A tryptophan set in a loop was the most distinctive residue of the binding site on the target, the Bet v1-like lipid binding protein from Acrasis kona. The site also took in a tyrosine and phenylalanine on a second loop and a largely nonpolar stretch of helix.

Target sequence: MTESNRQKYELIIDGGYQKLKDLDAEKTDKWTFVCEEGGCTVHQRAVEGSPTYMWRGSAKVKGATVKQWRELLSATSVDVKLRNIFDPDNRGFKLVHEFDGDNFAIAHTKYTANSYFVSDRDFLFVRAVRTHWSDQEGICFIGTSLNEADFADDPIVKNNQPNGVVRAHIDFFGWIVKPSEEGIEIVYYNHAQPGGWIPTAVYNALSKTQALSPLKYKQYLEK

Starting minibinder, 90 residues: SMNSDNYPPGSPEAKRELYRQVVLAMAHTFLKKVIGGKKLSKKKIEKILFKFAEKKKGLLYKFLARFDVNINDEELLKKFLKESLEELTQ

The predicted pose of the binder on its target:
């Protein structure tokens, strides 16, 4: 059943890939500067009809290659200690169905708010790695949560229900990783809905730290 | 709904609004985990809420410090607790 839906999941990824391309080509100042930390610049923007911001994090990583970044992405799927370096609030990650290894898969992941006052969350999402649309040595990493009503008959939904956590929803994430003169440049986008009950400003403060994810890669790879 | 994002990021106003909304989350947690379905007067619930907040104040400040929010104002905390309780029990 999940495998028979492969084409539907691929169309969803196609949409995310196009959205990432459109965001990268956008010539507008809709982005608001938030902070710069260690060479990682964070911006946010309002999204029409959404109570949550979209976040953008960007960094240049000296002496690194796209291949090295791609290998770390794969390693974090199985190596908990390594994953927690880049994603310290992650409390579980699993590729619950692989269409083409970790190049194209459905993932289930759990996050802690690390707070008594905010319930932990999980996500069930389709994700893919693709070649960049114009830089043959660049890659993109895209994902979005399943619309569980559209996939109600898919056993992947039934088999990966939230357990003691709040189901959250990734509207979109996208990574662009390309060669640069001195290494690589990374741009990361994230837009999500927290689910359950949480004040918007609390969620936006928590989601800001996700936009600093490129800094974690920069620090690790420049050692 | 409250527009917490009308302030520049990192401004004192944005930090005060984040403080207010974390206190709202504290009150929501209190109503869910401590009161639950108990039938108590609003005045009694408020009294228990202030006691709960005093007990959990260290966790509140630790969470806020992650975002460079270092407000230590007892009158403001009490004000936001009262406002939060009113909002959640309408």
């Amino acid at each position: 059943m999940t495998e028979s839906n492969r084409q539907k999941y691929e169309l969803i990824i196609d949409g995310g890939y196009q959205k990432l391309k459109d965001l990268d080509a956008e010539k507008t100042d809709k982005w608001t500067f938030v902070c710069e930390e260690g060479g990682c610049t964070v911006h946010q923007r309002a999204v029409e009809g959404s109570p949550t911001y979209m976040w953008r994090g960007s960094a240049k990583v000296k002496g690194a290659t796209v291949k090295q970044w791609r290998e770390l992405l794969s390693a974090t799927s199985v190596d908990v200690k390594l994953r927690n370096i880049f994603d310290p609030d992650n409390r579980g990650f699993k590729l619950v169905h692989e269409f083409d290894g970790d190049n194209f898969a459905i993932a289930h992941t759990k996050y802690t708010a690390n707070s008594y006052f905010v319930s932990d969350r999980d996500f069930l999402f389709v994700r893919a790695v693709r070649t960049h649309w114009s830089d043959q040595e660049g890659i993109c990493f895209i994902g979005t949560s399943l619309n569980e009503a559209d996939f109600a008959d898919d056993p992947i939904v039934k088999n990966n229900q939230p357990n003691g956590v709040v189901r959250a929803h990734i509207d979109f994430f996208g990574w662009i990783v390309k060669p640069s003169e001195e290494g690589i440049e990374i741009v990361y986008y994230n837009h999500a809905q927290p689910g359950g009950w949480i004040p918007t400003a609390v969620y936006n403060a928590l989601s800001k730290t996700q936009a600093l994810s490129p800094l974690k890669y920069k620090q690790y790879l420049e050692k | 709904s409250m527009n917490s994002d009308n302030y520049p990021p990192g401004s004192p106003e944005a930090k005060r609004e984040l403080y207010r909304q974390v206190v709202l989350a504290m009150a929501h947690t209190f109503l869910k985990k401590v009161i639950g379905g108990k039938k108590l007067s609003k005045k009694k619930i408020e009294k228990i809420l202030f006691k709960f907040a005093e007990k959990k104040k260290g966790l509140l400040y630790k969470f806020l410090a992650r975002f460079d929010v270092n407000i230590n104002d007892e009158e403001l905390l009490k004000k936001f607790l009262k406002e939060s309780l009113e909002e959640l029990t309408q």

All structures and outcomes were computational predictions, and none was confirmed by experiment.

At the start, binder helix 1 lay against the target's W197 and P199 and reached its aromatic pair, Y116 and F117. Helix 2 met that same pair and the target helix around A205 and L206, while helix 3 added a contact with target W197. Each round edited the parent, meaning the best binder so far.

## Round 1: A25S+H28N+K33M+F67Y

A25S+H28N+K33M+F67Y scored far below the parent and yielded no reliable model of the complex. Binder A25 had rested on target P199, H28 on W197, and F67 on A205 and L206, while K33 only grazed Y116. Added polarity at nonpolar contacts may have hurt, but the edits were not separated here.

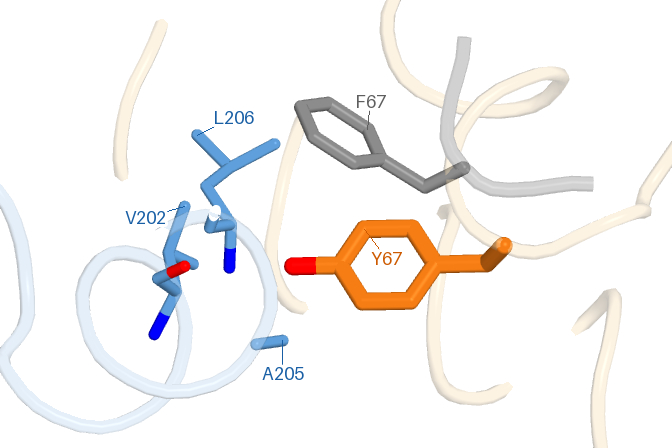
F67Y beside target V202, A205 and L206, with the old side chain gray, the new one orange and target residues blue. Dashes in these pictures mark polar contacts in a single prediction; only those that persist from model to model count as bonds in the text.

## Round 2: E86K

E86K scored level with the parent and was not kept. Neither glutamate nor lysine at this helix 3 position made lasting contact with the target, which probably explained why reversing the charge mattered so little.

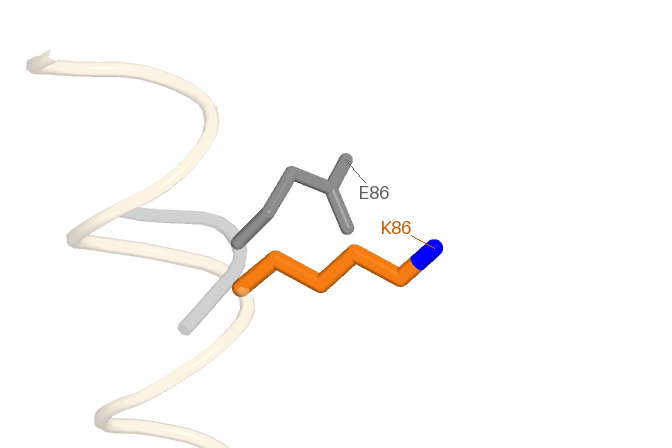
E86K, with no target residue near enough to be drawn.

## Round 3: P9R+L24P+T29Y+L88I

The calculation strongly disfavored P9R+L24P+T29Y+L88I, leaving its placement uncertain. Binder P9 had touched target V34, L24 and L88 had met target W197, and T29 had hydrogen-bonded to the backbone of target F117. A proline within helix 1 could have disrupted that helix, although any of the edits might have contributed.

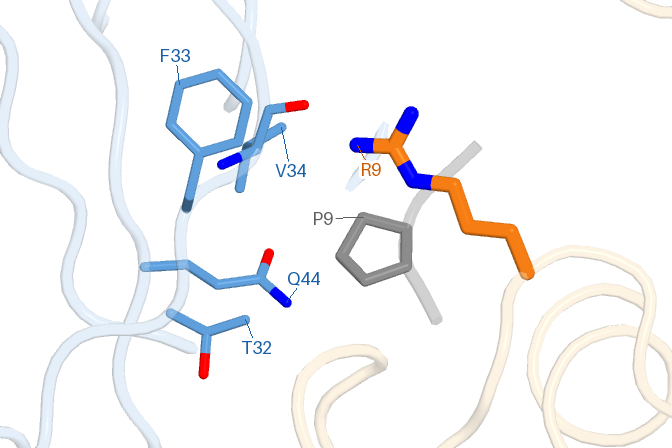
P9R, overlaid on the parent's pose, near target T32, F33, V34 and Q44.

## Round 4: F67Y

With F67Y alone, predicted binding was weaker. The helix 2 phenylalanine had lain against target A205 and L206, but tyrosine retained only A205, and binder L59 also lost contact with target Y116. The added hydroxyl was probably a poor match for this nonpolar patch.

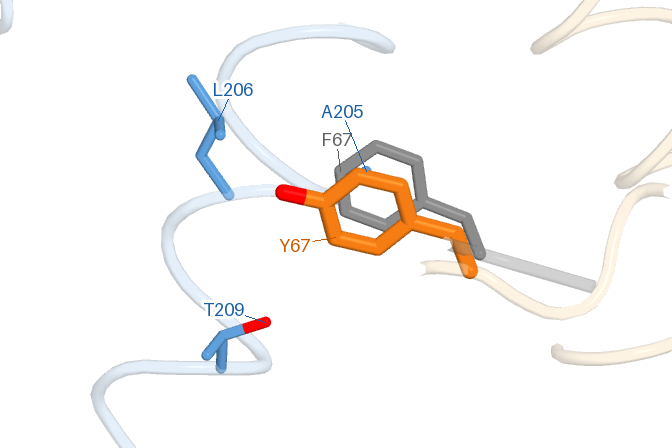
F67Y beside target A205, L206 and T209.

## Round 5: F52I

F52I was predicted to destabilize the complex greatly. Phenylalanine in helix 2 had leaned on target Y116, whereas isoleucine held no consistent contact. Binder F30 picked up Y116, but T29 and L59 lost it, and binder F63 left target V202. The shorter, branched side chain apparently unsettled packing beyond its own position.

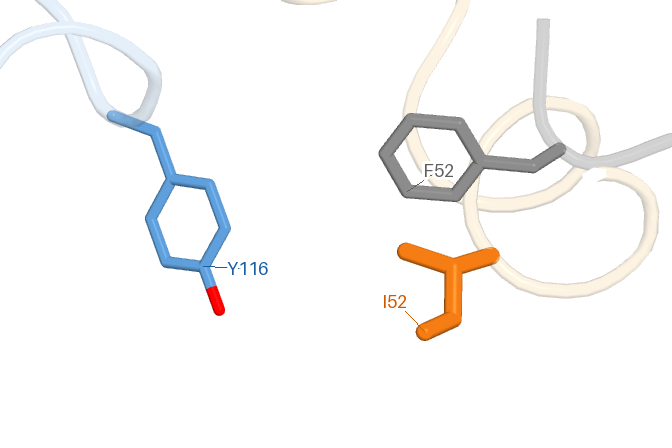
F52I beside target Y116.

## Round 6: H28I

H28I scored far below the parent, and no dependable binding mode emerged. The helix 1 histidine had sat against target W197. A flat imidazole can pair with an indole ring, so the loss suggested that ring shape or polarity mattered more here than added hydrophobicity.

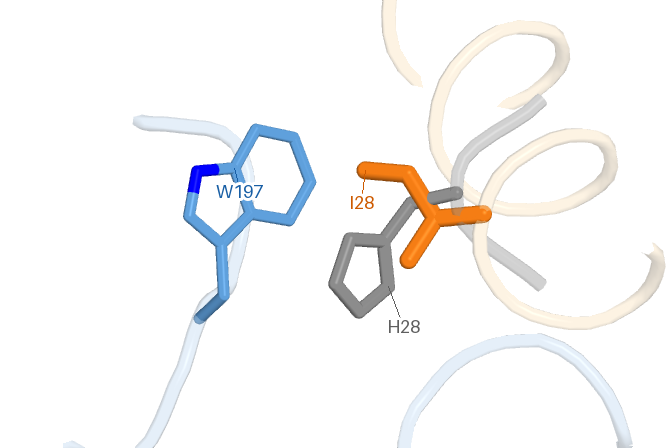
H28I beside target W197.

## Round 7: Q21F+A25V+H28V+L60Y

Predicted binding was much weaker for Q21F+A25V+H28V+L60Y, which could not be placed with confidence. Binder Q21 had hydrogen-bonded to the backbone of target T200 and A201, something a phenylalanine side chain cannot do. The other edits removed the ring against target W197 and enlarged the residues facing target P199 and F117, leaving several plausible causes.

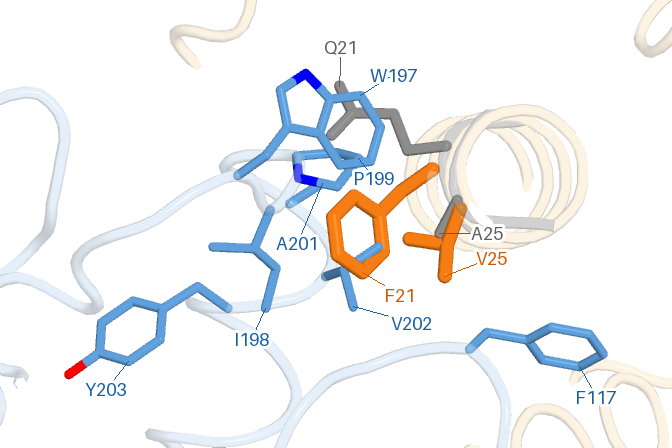
Q21F+A25V, overlaid on the parent's pose, with target residues including F117, W197, P199 and A201.

## Round 8: L18D+Q21H+A25L+F63D

L18D+Q21H+A25L+F63D left predicted binding about unchanged, and the parent stayed. Binder L18 had covered target A201, V202 and A205, but aspartate merely brushed A201. Binder H21 touched A201 without the glutamine's hydrogen bonds, and F63D traded packing on target S115, V202 and L206 for a hydrogen bond to S115.

In return, binder L25 reached beyond target P199 to F117 and W197, while binder K33 and F52 engaged target Y116 and F117, respectively. Gains at the aromatic loops may have offset losses along the target helix.

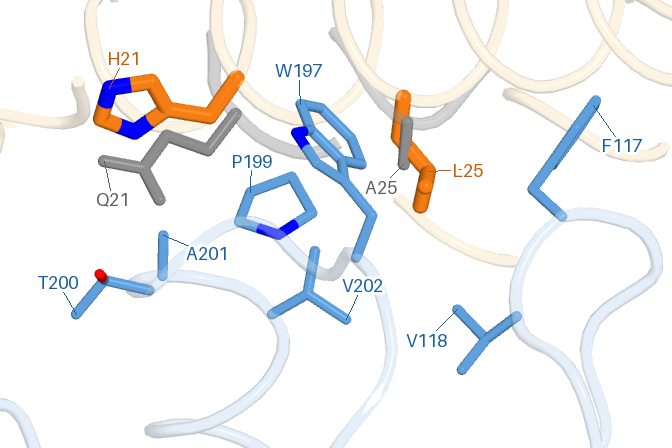
A25L+Q21H among target residues including F117, W197, P199 and A201.

## Round 9: D5E+Q21E+V22I+L59M

D5E+Q21E+V22I+L59M was heavily disfavored by the calculation and gave no trustworthy complex. Binder D5 and V22 had been marginal contacts, whereas L59 had nestled against target Y116 and F117. Glutamate lacks the hydrogen-bond donor of binder Q21 and may have suited the target backbone poorly, though its effect was not isolated.

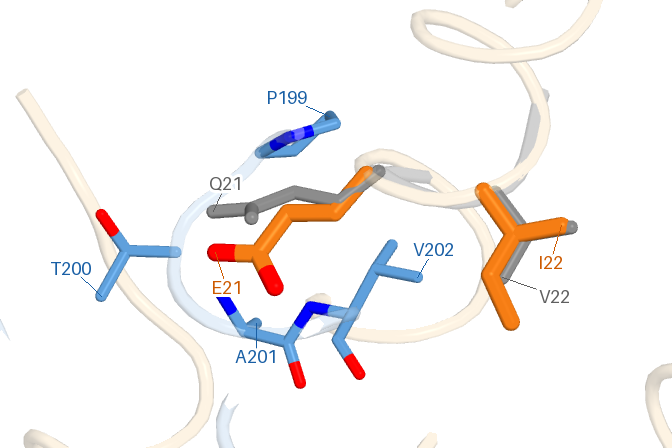
Q21E+V22I, overlaid on the parent's pose, near target P199, T200, A201 and V202.

## Round 10: S4W

S4W scored below the parent. Serine in the binder's N-terminal loop had no persistent partner, while tryptophan reached target W55, A201 and N204. The added contacts did not explain the decline.

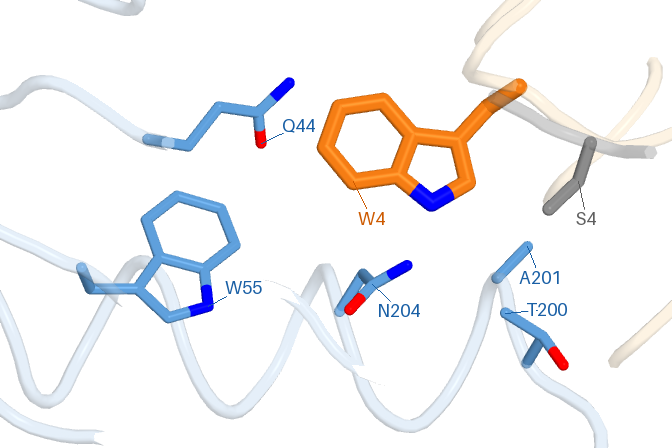
S4W near target Q44, W55, T200, A201 and N204.

## Round 11: F52L

F52L made predicted binding far weaker, with no well-defined pose. Leucine preserved the hydrophobic character of the residue facing target Y116 but, like isoleucine, lacked its ring. Together the two results pointed to a need for phenylalanine's reach or flat face.

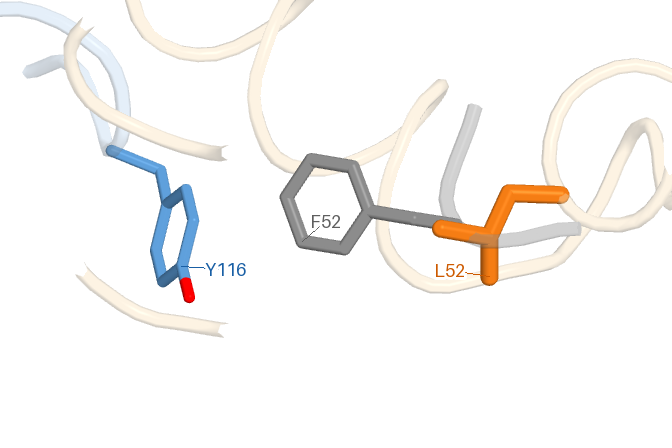
F52L, overlaid on the parent's pose, beside target Y116.

## Round 12: L88F

L88F was predicted to destabilize the complex severely, and the binder's position became uncertain. The leucine near the end of helix 3 had adjoined target W197, as had binder L24 and H28. A larger, rigid ring may not have fitted that shared space.

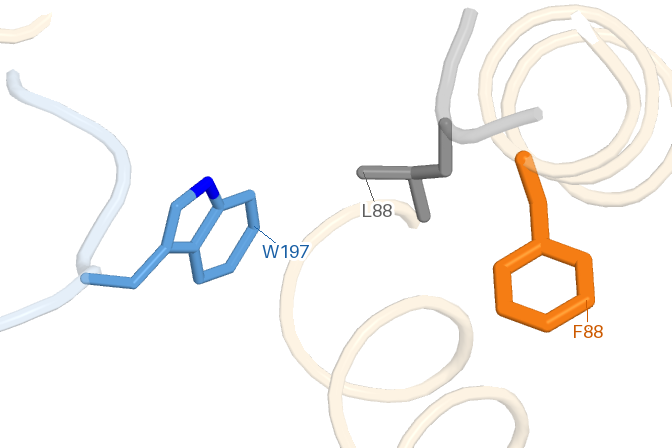
L88F, overlaid on the parent's pose, beside target W197.

## Round 13: R66A

R66A scored far below the parent and produced no credible binding mode. The helix 2 arginine had formed a salt bridge with target D89 and a hydrogen bond to the backbone of target A113. Alanine could supply neither, suggesting that these polar links helped position the helix.

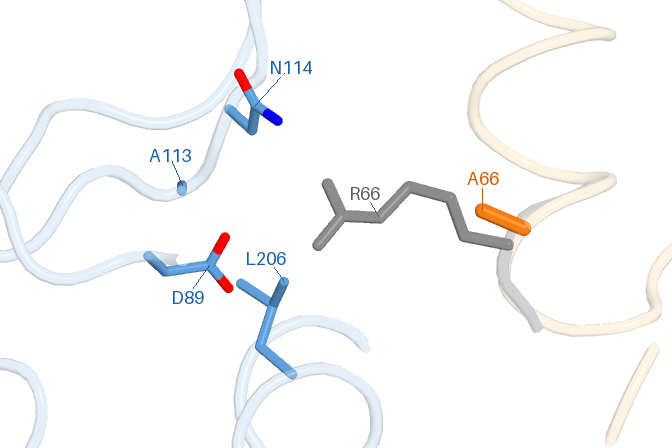
R66A, overlaid on the parent's pose, near target D89, A113, N114 and L206.

## Round 14: L59Y

L59Y scored above the parent and was carried forward. Like leucine, the tyrosine in helix 2 lay against target Y116 and F117, although binder F52 lost Y116 and binder L60 lost F117. Its ring may have complemented the aromatic pair well enough to take over from those binder residues.

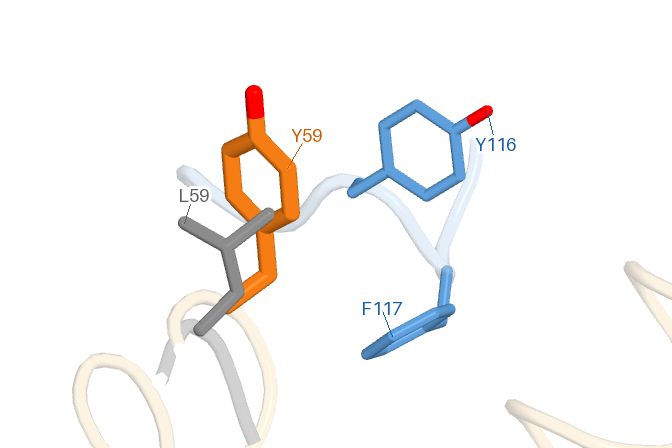
L59Y beside target Y116 and F117.

## Round 15: G58A

The calculation disfavored G58A relative to the new parent. Neither residue at this helix 2 position engaged the target consistently, so the contacts offered no explanation.

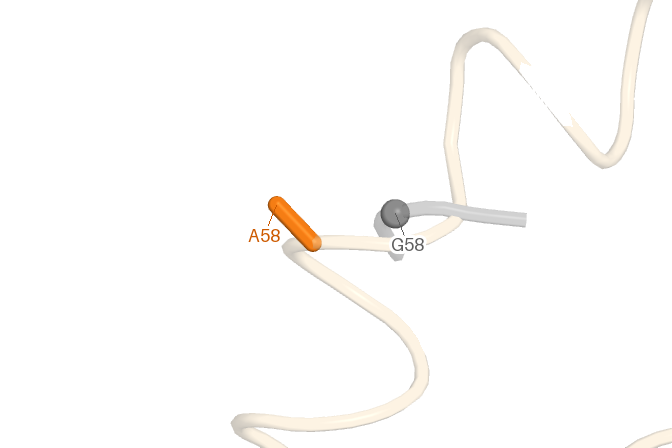
G58A, with no target residue within drawing range.

## Round 16: D5N+V22A+Y59L+N72D

Predicted binding was stronger with D5N+V22A+Y59L+N72D, which became the parent. In the binder's N-terminal loop, D5 had only skimmed target Y53, whereas N5 packed against it and formed a backbone hydrogen bond. Binder position 22 still just grazed target V202, and loop position 72 still had no lasting target contact.

Y59L reversed the earlier edit while keeping contact with target Y116 and F117, and binder F52 and L60 regained their lost contacts. The neutral amide may have let the loop settle on target Y53, but no variant tested D5N alone.

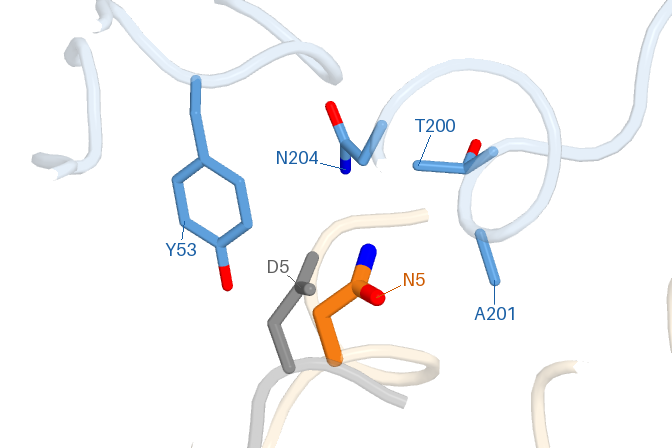
D5N near target Y53, T200, A201 and N204.

## Round 17: Q21R+L60V+F67Y+L88I

Q21R+L60V+F67Y+L88I scored far below this parent, without a reliable pose. It replaced the glutamine bonded to the target backbone and reshaped the side chains facing target F117 and W197. F67Y had already been disfavored alone, though its share of this larger loss was unknown.

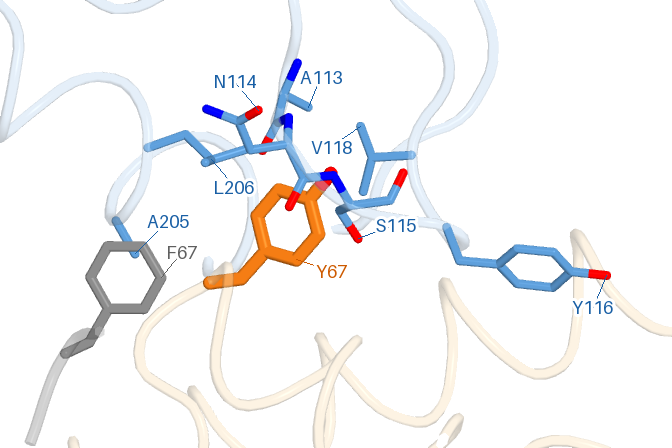
F67Y, overlaid on the parent's pose, with target residues including S115, Y116, A205 and L206.

## Round 18: L18F+A22F+T29W+F67L

L18F+A22F+T29W+F67L was predicted to destabilize the complex sharply, and no convincing arrangement was found. Large rings replaced helix 1 residues facing target A201, V202, Y116 and F117, including the threonine bonded to the F117 backbone. Helix 2 meanwhile lost its ring against target A205 and L206. Crowding was a plausible cause, but no single edit could be blamed.

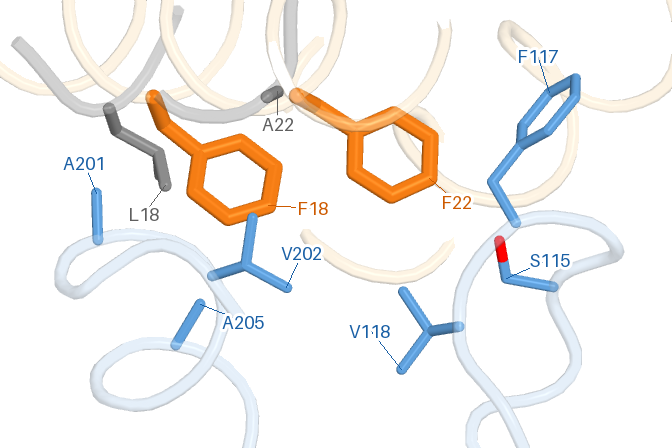
L18F+A22F near target S115, F117, V118, A201, V202 and A205.

## The final design and the target's preferences

The best design came from round 16 and scored far above the start, with a confidently predicted interface. Because position 59 had returned to leucine, its net edits were D5N+V22A+N72D.

Final sequence: SMNSNNYPPGSPEAKRELYRQAVLAMAHTFLKKVIGGKKLSKKKIEKILFKFAEKKKGLLYKFLARFDVNIDDEELLKKFLKESLEELTQ

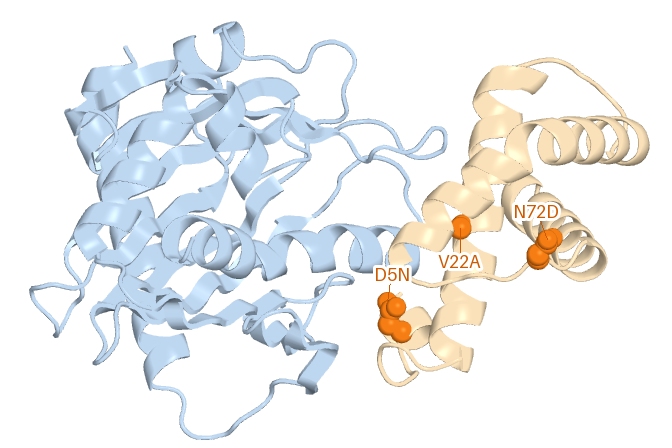
The final complex, with the target pale blue, the binder pale orange and side chains that differ from the start as orange spheres.

The predictions favored a binder that enclosed the target's aromatic loops. Binder M26, T29, F52, K56, L59 and L60 gathered around the target's Y116 and F117 pair, with phenylalanine preferred at 52 and either leucine or tyrosine accepted at 59. Binder L24, H28 and L88 met target W197, where histidine was preferred to isoleucine at 28 and leucine to phenylalanine at 88. Binder L18, F63 and F67 covered the nonpolar target helix, although aspartates at 18 and 63 were tolerated in one combination that also enlarged residue 25.

Among polar contacts, the predictions favored arginine at binder position 66, which in the final model bonded to the backbone of target A113 and N114 rather than pairing with D89. The best design also had amide side chains at 21, bonded to the backbone of target T200 and A201, and at 5, against target Y53, though neither position was edited alone.

The predictions argued against replacing the binder's rings at 28 or 52 with branched aliphatic side chains, truncating R66, adding a hydroxyl at 67, or adding bulk at 4, 58 or 88. They favored keeping the close fit around the target's aromatic residues, with hydrogen bonds to its backbone alongside.